The target is a cytochrome c domain-containing protein from unclassified Acidobacteriota.

Target sequence: MGGSLLRAAQTTTSTTTSDQTTWSGVYTEAQAKRGEALYADKCSSCHAPDLTGLDQAPALAGNDFNTNWNDLSLNDLFERIHISMPGDKPGTLSRQEVADLVAFILQRGNFPAGQAELSTQAEALKGIKFVAKKP

Starting minibinder: QSLYEEALRILRELYRRYQRKIESGRASKRDRRLYEFLEFLIDLFERNRDRIQSPFLRKYAEAVVEFYREGGGDEESEEEYIEKIFRTPL

In silico complex, binder last:
């Protein structure tokens, strides 16, 4: 009896093709607000309160950030954070906390909010392309 | 292009070393995180090796190759180097 089905538990529509991007409204304002609190508590000392970055830690908003992640999936960004952040205590954030943080990062990057929270499911996140250029 | 293939070869070798450590029961929580990170990088490079335009991903590939060529014979030094890459902010 394998438990591998957990990563396949996707309740999204069959529109997981290239329809969704960072401009499709893939997080909610409420989610981003939770992410703001998490960011202030766990991330801002290294990345700055305004996401501009400090010495060793790059900006989490702006042109360089967007260029680095452009054409990759939101799952790529999500997993990088989940696996390796915060730098001093990597692997200590839950998937929900990471989703909330990504929502905050998207909000600060001026990507639009929508009606549904950003998923914690890898398959759903792979269906959302990071698109830097506003359409 | 050959840069990403060489980086993948090195990453896969390191991945197998950590896999054996996990299978032997000697892996720490840190070792398991490094294993996950290696898996993430391998998957990312495999999916993007023909189309990687990110200077960010190129820098990672160059760092992997350069470190291995400069003195990657000592397992402890290799782990410390991978740890530095792991801690590199996004």
């Amino acid at each position: 009896m394998g438990g591998s089905l957990l990563r396949a538990a996707q309740t999204t529509t069959s529109t997981t093709t290239s329809d969704q991007t960072t401009w499709s409204g893939v997080y909610t304002e409420a989610q981003a607000k939770r992410g703001e609190a998490l960011y202030a508590d766990k991330c801002s000392s290294c990345h700055a309160p305004d996401l501009t970055g400090l010495d060793q830690a790059p900006a989490l908003a702006g042109n360089d950030f967007n260029t680095n992640w452009n054409d990759l999936s939101l799952n790529d960004l999500f997993e990088r954070i989940h696996i390796s952040m915060p730098g001093d205590k990597p692997g200590t954030l839950s998937r929900q906390e990471v989703a909330d943080l990504v929502a905050f990062i998207l909000q600060r990057g001026n990507f639009p909010a929508g009606q549904a929270e950003l998923s914690t499911q890898a398959e759903a996140l792979k269906g959302i392309k990071f698109v830097a250029k506003k359409p | 292009q050959s840069l990403y293939e060489e980086a993948l070869r090195i990453l896969r070798e390191l991945y197998r070393r950590y896999q054996r450590k996990i299978e032997s029961g000697r892996a720490s929580k840190r070792d398991r995180r490094l294993y996950e990170f290696l898996e993430f990088l391998i998957d990312l490079f495999e999916r993007n090796r023909d189309r990687i335009q990110s200077p960010f991903l190129r820098k990672y590939a160059e760092a992997v190759v350069e470190f291995y060529r400069e003195g990657g014979g000592d397992e402890e030094s290799e782990e410390e180097y991978i740890e530095k890459i792991f801690r590199t902010p996004l």

Every structure and every effect on binding described here was predicted by computer, and none was measured.

## Mutant 1: position 37

The first substitution was F to Q at position 37, in the binder's second helix. The starting design had no reliable placement on the target, so F37 had no contacts to assign. The change was predicted to make it bind worse, and was dropped. The mutant could not be placed reliably either, leaving no structural explanation.

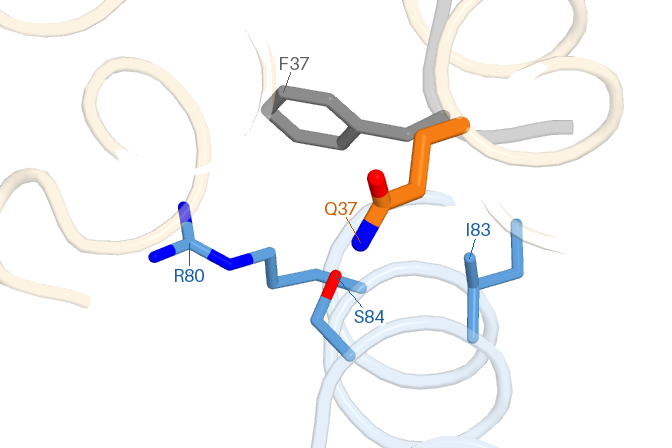
F to Q at position 37, with the old side chain in gray, the new one in orange, and target R80, I83 and S84 in blue. Only one of the repeated predictions is pictured each time, with dashes for its possible hydrogen bonds; a bond that most other predictions lack is treated as absent in the text.

## Mutant 2: position 90

L to P at position 90 altered the binder's last residue, which likewise had no known partner. In the prediction, this mutant behaved much like the starting design. Its position on the target remained uncertain, and leucine stayed.

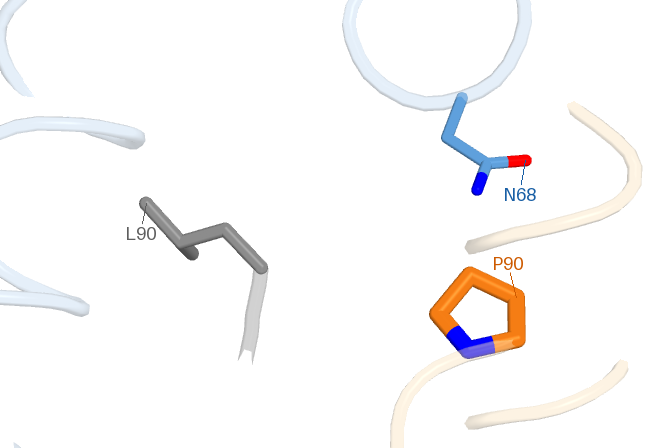
L to P at position 90 near target N68, with the old binder superimposed on the new pose.

## Mutant 3: position 33

R to I at position 33 replaced a long, charged side chain in helix 2, again without assignable contacts. It seemed to enhance predicted affinity, and the mutant became the best design so far. The binder now had a credible placement, with I33 grazing target I83 and P90. Isoleucine probably suited that nonpolar patch better, although with such light contact, removing the arginine may have mattered as much.

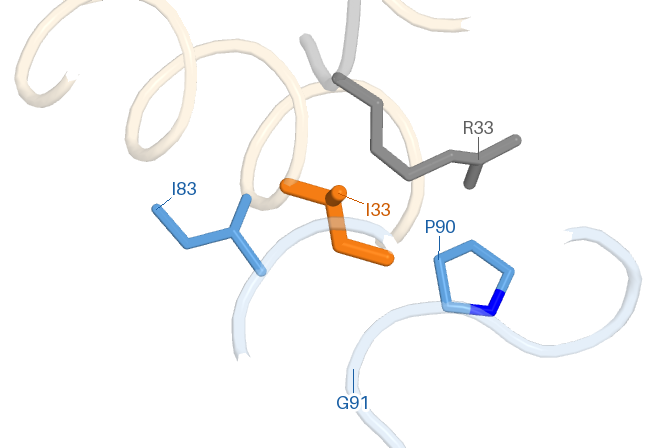
R to I at position 33, with target I83, P90 and G91.

## Mutant 4: position 37

F to Q at position 37 came up again, now with I33 present and the F37 ring brushing target R80 and I83. Computed binding fell far below that of the best design so far, and phenylalanine was kept. The mutant no longer settled convincingly on the target. Such light contacts hardly explain so large a loss, but glutamine fared worse in both backgrounds, so the ring may have supported the hydrophobic face of helix 2.

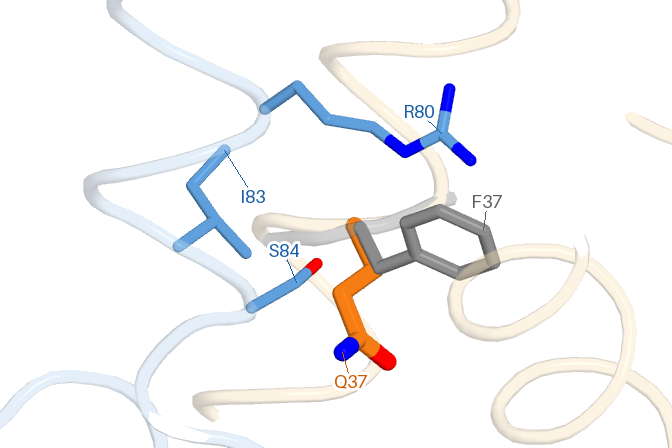
F to Q at position 37, beside target R80, I83 and S84.

## Mutant 5: position 90

Next was L to I at position 90, where the terminal leucine rested against target W69. The mutant was predicted to bind about as well as before, and was not carried forward. Isoleucine kept the W69 contact and reached target R80, while binder L57 met target L72. Either aliphatic shape apparently served here, and the added contacts brought no clear benefit.

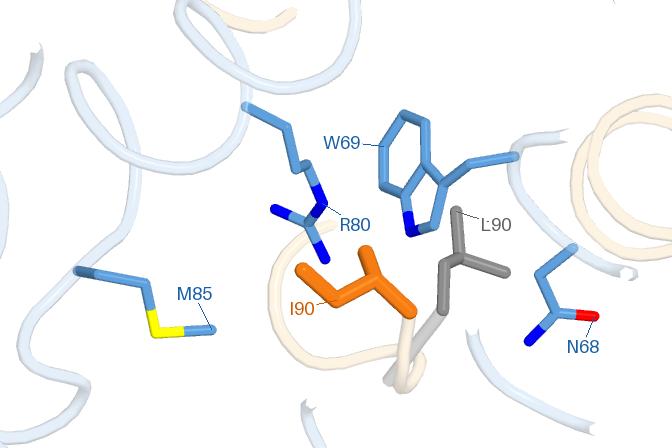
L to I at position 90, among target N68, W69, R80 and M85.

## Mutant 6: position 86

F to H at position 86 changed a helix 4 residue that lay against target S84 and P90 and hydrogen-bonded through its backbone to target R80. The mutant behaved as a roughly equivalent binder in the model, so F86 remained. Histidine preserved the backbone bond and the S84 contact, added a hydrogen bond to S84 and lost P90. Binder L57 also met target L72. A polar contact may simply have made up for a nonpolar one.

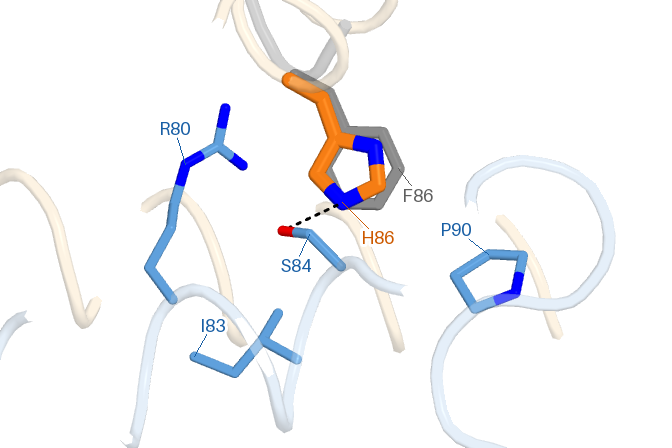
F to H at position 86, with target R80, I83, S84 and P90.

## Mutant 7: position 60

Y to A at position 60 cut back a helix 3 tyrosine that hydrogen-bonded to target R80. This seemed to leave predicted affinity intact, and the design kept its tyrosine. Alanine made no lasting contact with the target, but binder F37 settled against R80. Either the hydrogen bond was worth little, as is common near solvent, or the firmer F37 contact compensated.

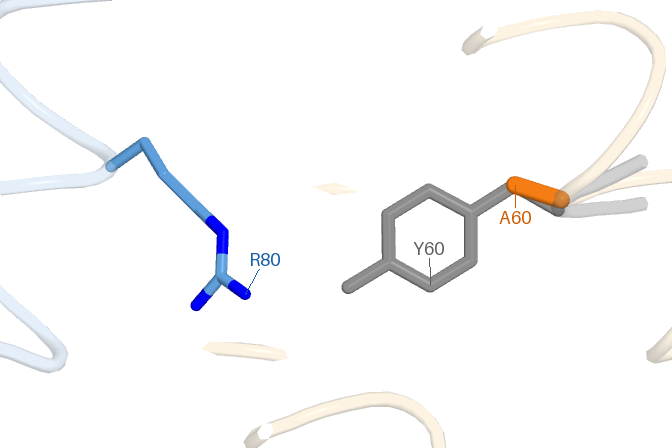
Y to A at position 60, opposite target R80.

## Mutant 8: position 40

F to W at position 40 enlarged a helix 2 ring that sat among target D76, E79, R80 and I83. Modelled binding went up, making this the best design so far. Tryptophan held those contacts, extended to target W69 and formed a hydrogen bond to the backbone of target D76. The indole offers both a broader surface and an NH donor that phenylalanine lacks, and both plausibly helped.

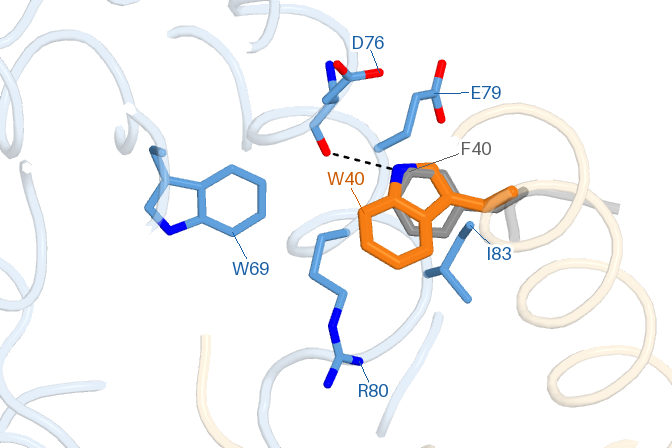
F to W at position 40, with target W69, D76, E79, R80 and I83.

## Mutant 9: position 86

With W40 in place, F to M at position 86 replaced a residue that touched target S84 and made a backbone hydrogen bond to target R80. The prediction had it binding no differently, and methionine was not adopted. Both interactions survived. Together with the histidine result, this suggested that the site did not specifically need a phenyl ring.

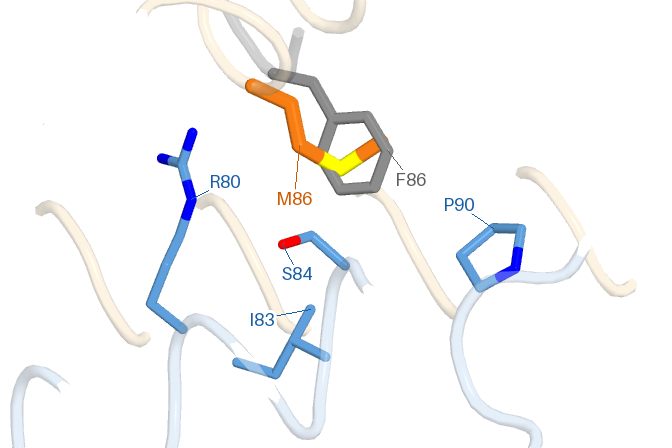
F to M at position 86, beside target R80, I83, S84 and P90.

## Mutant 10: position 47

R to L at position 47 exchanged a helix 2 arginine that formed a salt bridge with target D76. The mutant behaved as a poorer binder in the prediction and was set aside. Leucine found no stable partner on the target. It is comfortable in a helix but cannot pair with a carboxylate, so the lost salt bridge was the likely cost.

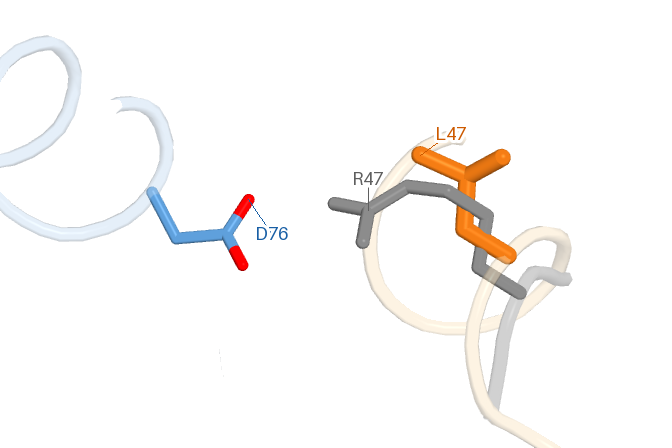
R to L at position 47, opposite target D76.

## Mutant 11: position 47

R to I at position 47 put a β-branched side chain in place of the same partner of target D76. This seemed to diminish predicted affinity too, and R47 stayed. Like leucine, isoleucine made no persistent target contact. The setback with two different aliphatic shapes pointed to the missing charge and reach of arginine.

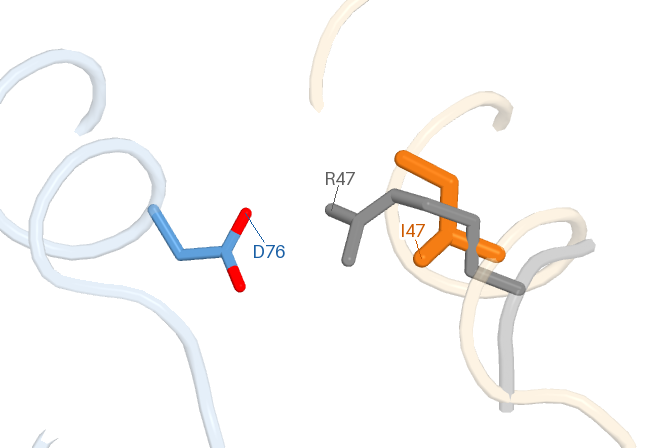
R to I at position 47, with target D76.

## Mutant 12: positions 44 and 86

L to M at position 44 came together with F to P at position 86. Binder L44, in helix 2, leaned on target L72 and D76, while F86 touched target S84 and bonded through its backbone to target R80. Computed binding dropped steeply against the best design so far, and neither substitution was kept.

The mutant had no dependable placement on the target. Proline lacks an amide hydrogen and restricts the backbone, so it could have distorted helix 4 where histidine and methionine had been tolerated. This mutant alone could not divide the blame between the two changes.

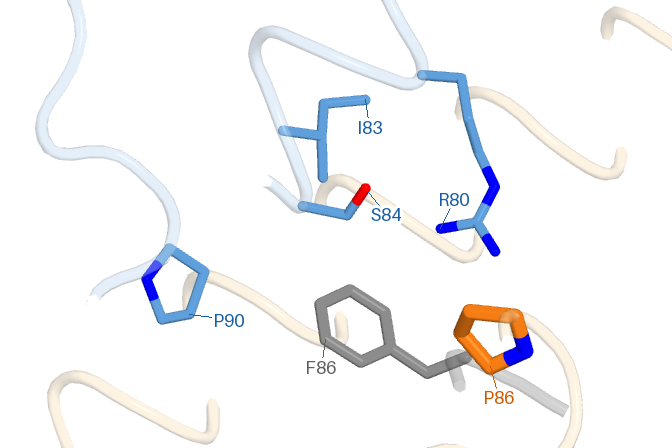
F to P at position 86, with the mutant superimposed on the earlier design's pose beside target R80, I83, S84 and P90.

## Mutant 13: position 54

S to H at position 54 lay in the loop before helix 3, where serine only skimmed target N68. It was predicted to make the design bind better, and was carried forward. Histidine hydrogen-bonded to the backbone of target N70. Nearby, binder R51 came to lie against target D71 and bonded to its backbone. The longer imidazole side chain probably spanned a gap that serine could not, helping the two loops to meet.

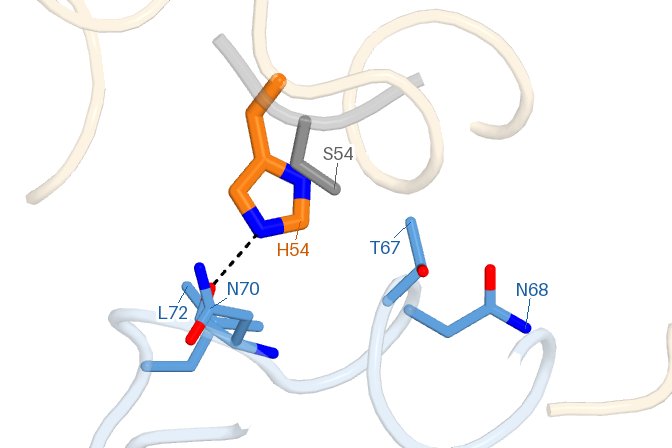
S to H at position 54, with target T67, N68, N70 and L72.

## Mutant 14: position 56

F to L at position 56 changed a residue near the start of helix 3 that rested on target N68. The mutant behaved as an improved binder in the model and became the best design so far. Leucine touched target W69 as well as N68. Binder P55 gained contact with target T67, while binder P89 lost contact with target P58. The smaller side chain may have let this end of the helix seat more snugly than the rigid ring allowed.

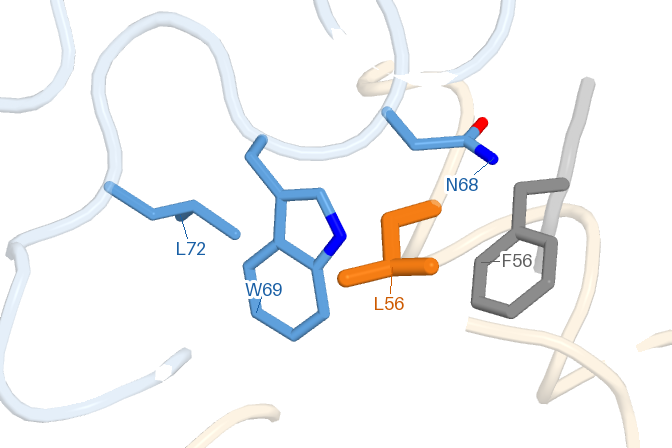
F to L at position 56, beside target N68, W69 and L72.

## Mutant 15: positions 52 and 88

I to Q at position 52 was paired with T to R at position 88, both in binder loops. I52 had no consistent target contact, and T88 made a backbone hydrogen bond to target R80. Together they seemed to raise predicted affinity, and both were retained.

Locally little changed: Q52 still lacked a partner, and R88 kept the backbone bond. Elsewhere, binder L90 gained contact with target I81, and binder W40 regained an apparently intermittent contact with target E79. A small adjustment in seating is possible, but the contacts gave no clear explanation, and neither substitution could be credited alone.

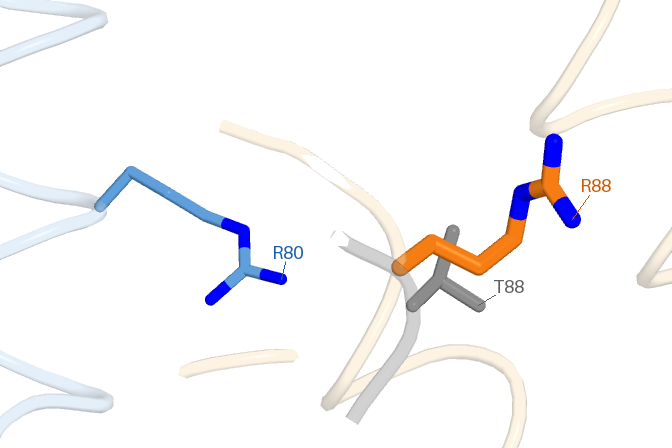
T to R at position 88, with target R80.

## Mutant 16: position 59

K to Q at position 59 removed the charge from a helix 3 residue that hydrogen-bonded to target N68. Predicted binding was flat against the best design so far, and lysine stayed. Glutamine also bonded to N68, suggesting that a neutral polar group served this asparagine about as well as a charged one.

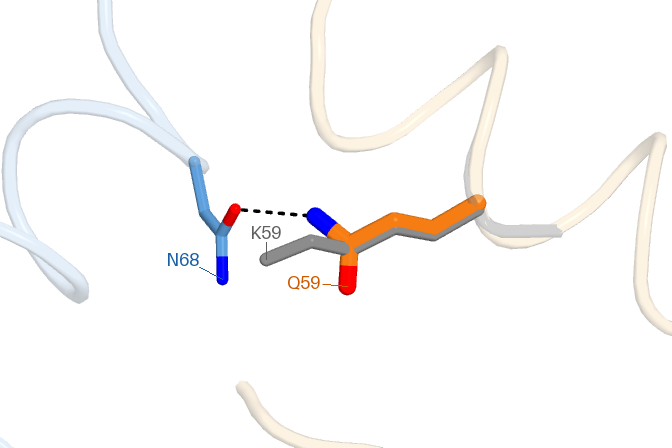
K to Q at position 59, opposite target N68.

## Mutant 17: position 56

L to V at position 56 shortened the side chain lying against target N68 and W69. The mutant was predicted to bind far worse and was discarded. Valine still touched N68 but no longer reached W69. The losses spread: binder P55 left target T67, binder K59 lost its hydrogen bond to N68, and binder L90 parted from target L60.

Since leucine had also outdone phenylalanine, the site appeared to select for shape over sheer size. Valine's shorter reach and lower helix propensity may both have contributed.

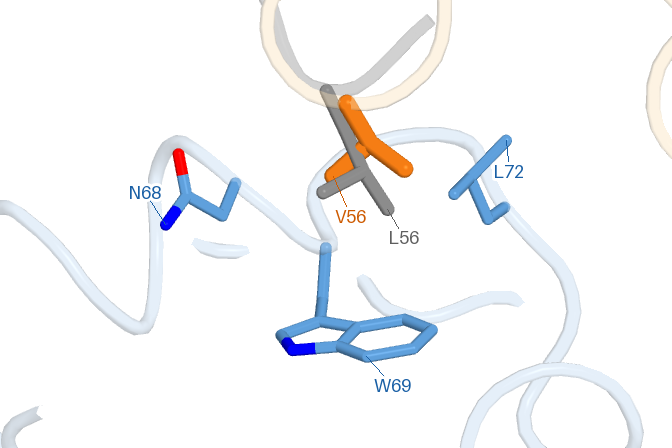
L to V at position 56, with target N68, W69 and L72.

## Mutant 18: position 44

L to M at position 44 was now made alone, at the leucine touching target L72 and D76. In the prediction it behaved as a weaker binder, so leucine was retained. Methionine kept D76 but lost L72, suggesting that the branched leucine fitted this hydrophobic neighbor better than a flexible, linear chain. This substitution may therefore have contributed to the larger loss in mutant 12, although the surrounding sequence had since changed.

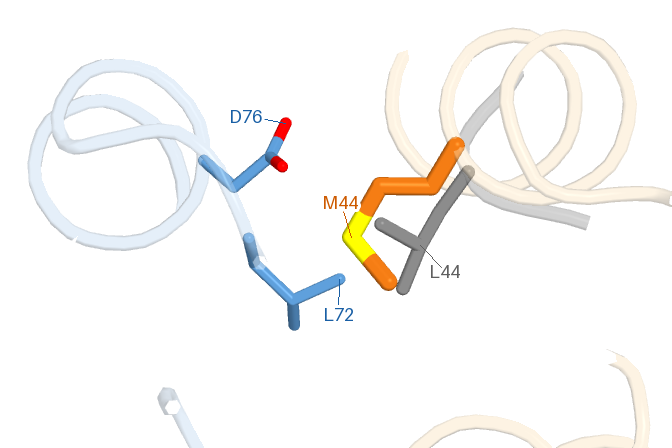
L to M at position 44, beside target L72 and D76.

## The resulting design

The overall best was mutant 15, with this sequence: QSLYEEALRILRELYRRYQRKIESGRASKRDRILYEFLEWLIDLFERNRDRQQHPLLRKYAEAVVEFYREGGGDEESEEEYIEKIFRRPL

It carried R to I at position 33, F to W at position 40, I to Q at position 52, S to H at position 54, F to L at position 56 and T to R at position 88. It was predicted to bind far better than the starting design, and its interface was modelled with confidence.

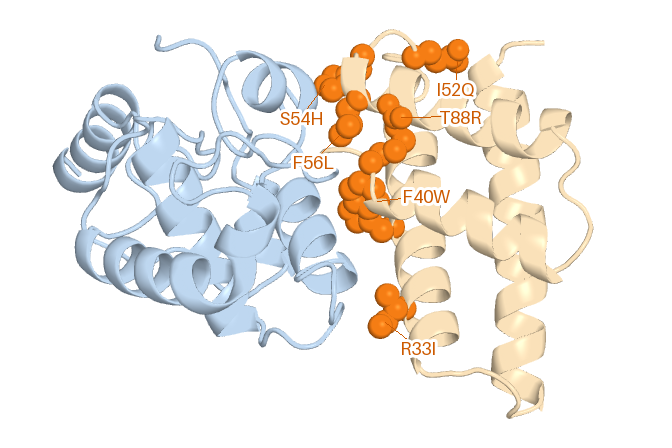
The whole final complex, with the target in pale blue, the binder in pale orange, and side chains that differ from the start as orange spheres.

## What this target wants from a binder

Against the target's helical surface from D76 to S84, the predictions favored a largely hydrophobic face on binder helix 2. Its center was tryptophan at position 40, combining broad packing with a hydrogen bond to the target backbone. Around it, the preferred residues were isoleucine at 33 by target P90, phenylalanine at 37 against target R80 and leucine at 44 against target L72. Arginine at 47 supplied the positive charge for target D76.

Along target T67 to L72, the predictions favored hydrogen bonds to the backbone from binder H54 and R51, and a leucine at 56 shaped to reach target W69. Lysine or glutamine at 59 served target N68 about equally.

The binder's C-terminal region held target R80 through the backbone at positions 86 and 88, and ended in an aliphatic residue against target W69. There was some freedom here: histidine or methionine was tolerated at 86, as was isoleucine at 90. In helix 3, the tyrosine at 60 also appeared dispensable when tested.

The predictions argued against glutamine at binder position 37, methionine at 44, aliphatic residues at 47, and either valine or phenylalanine in place of leucine at 56. Proline at 86 remained suspect, although it was never tested alone.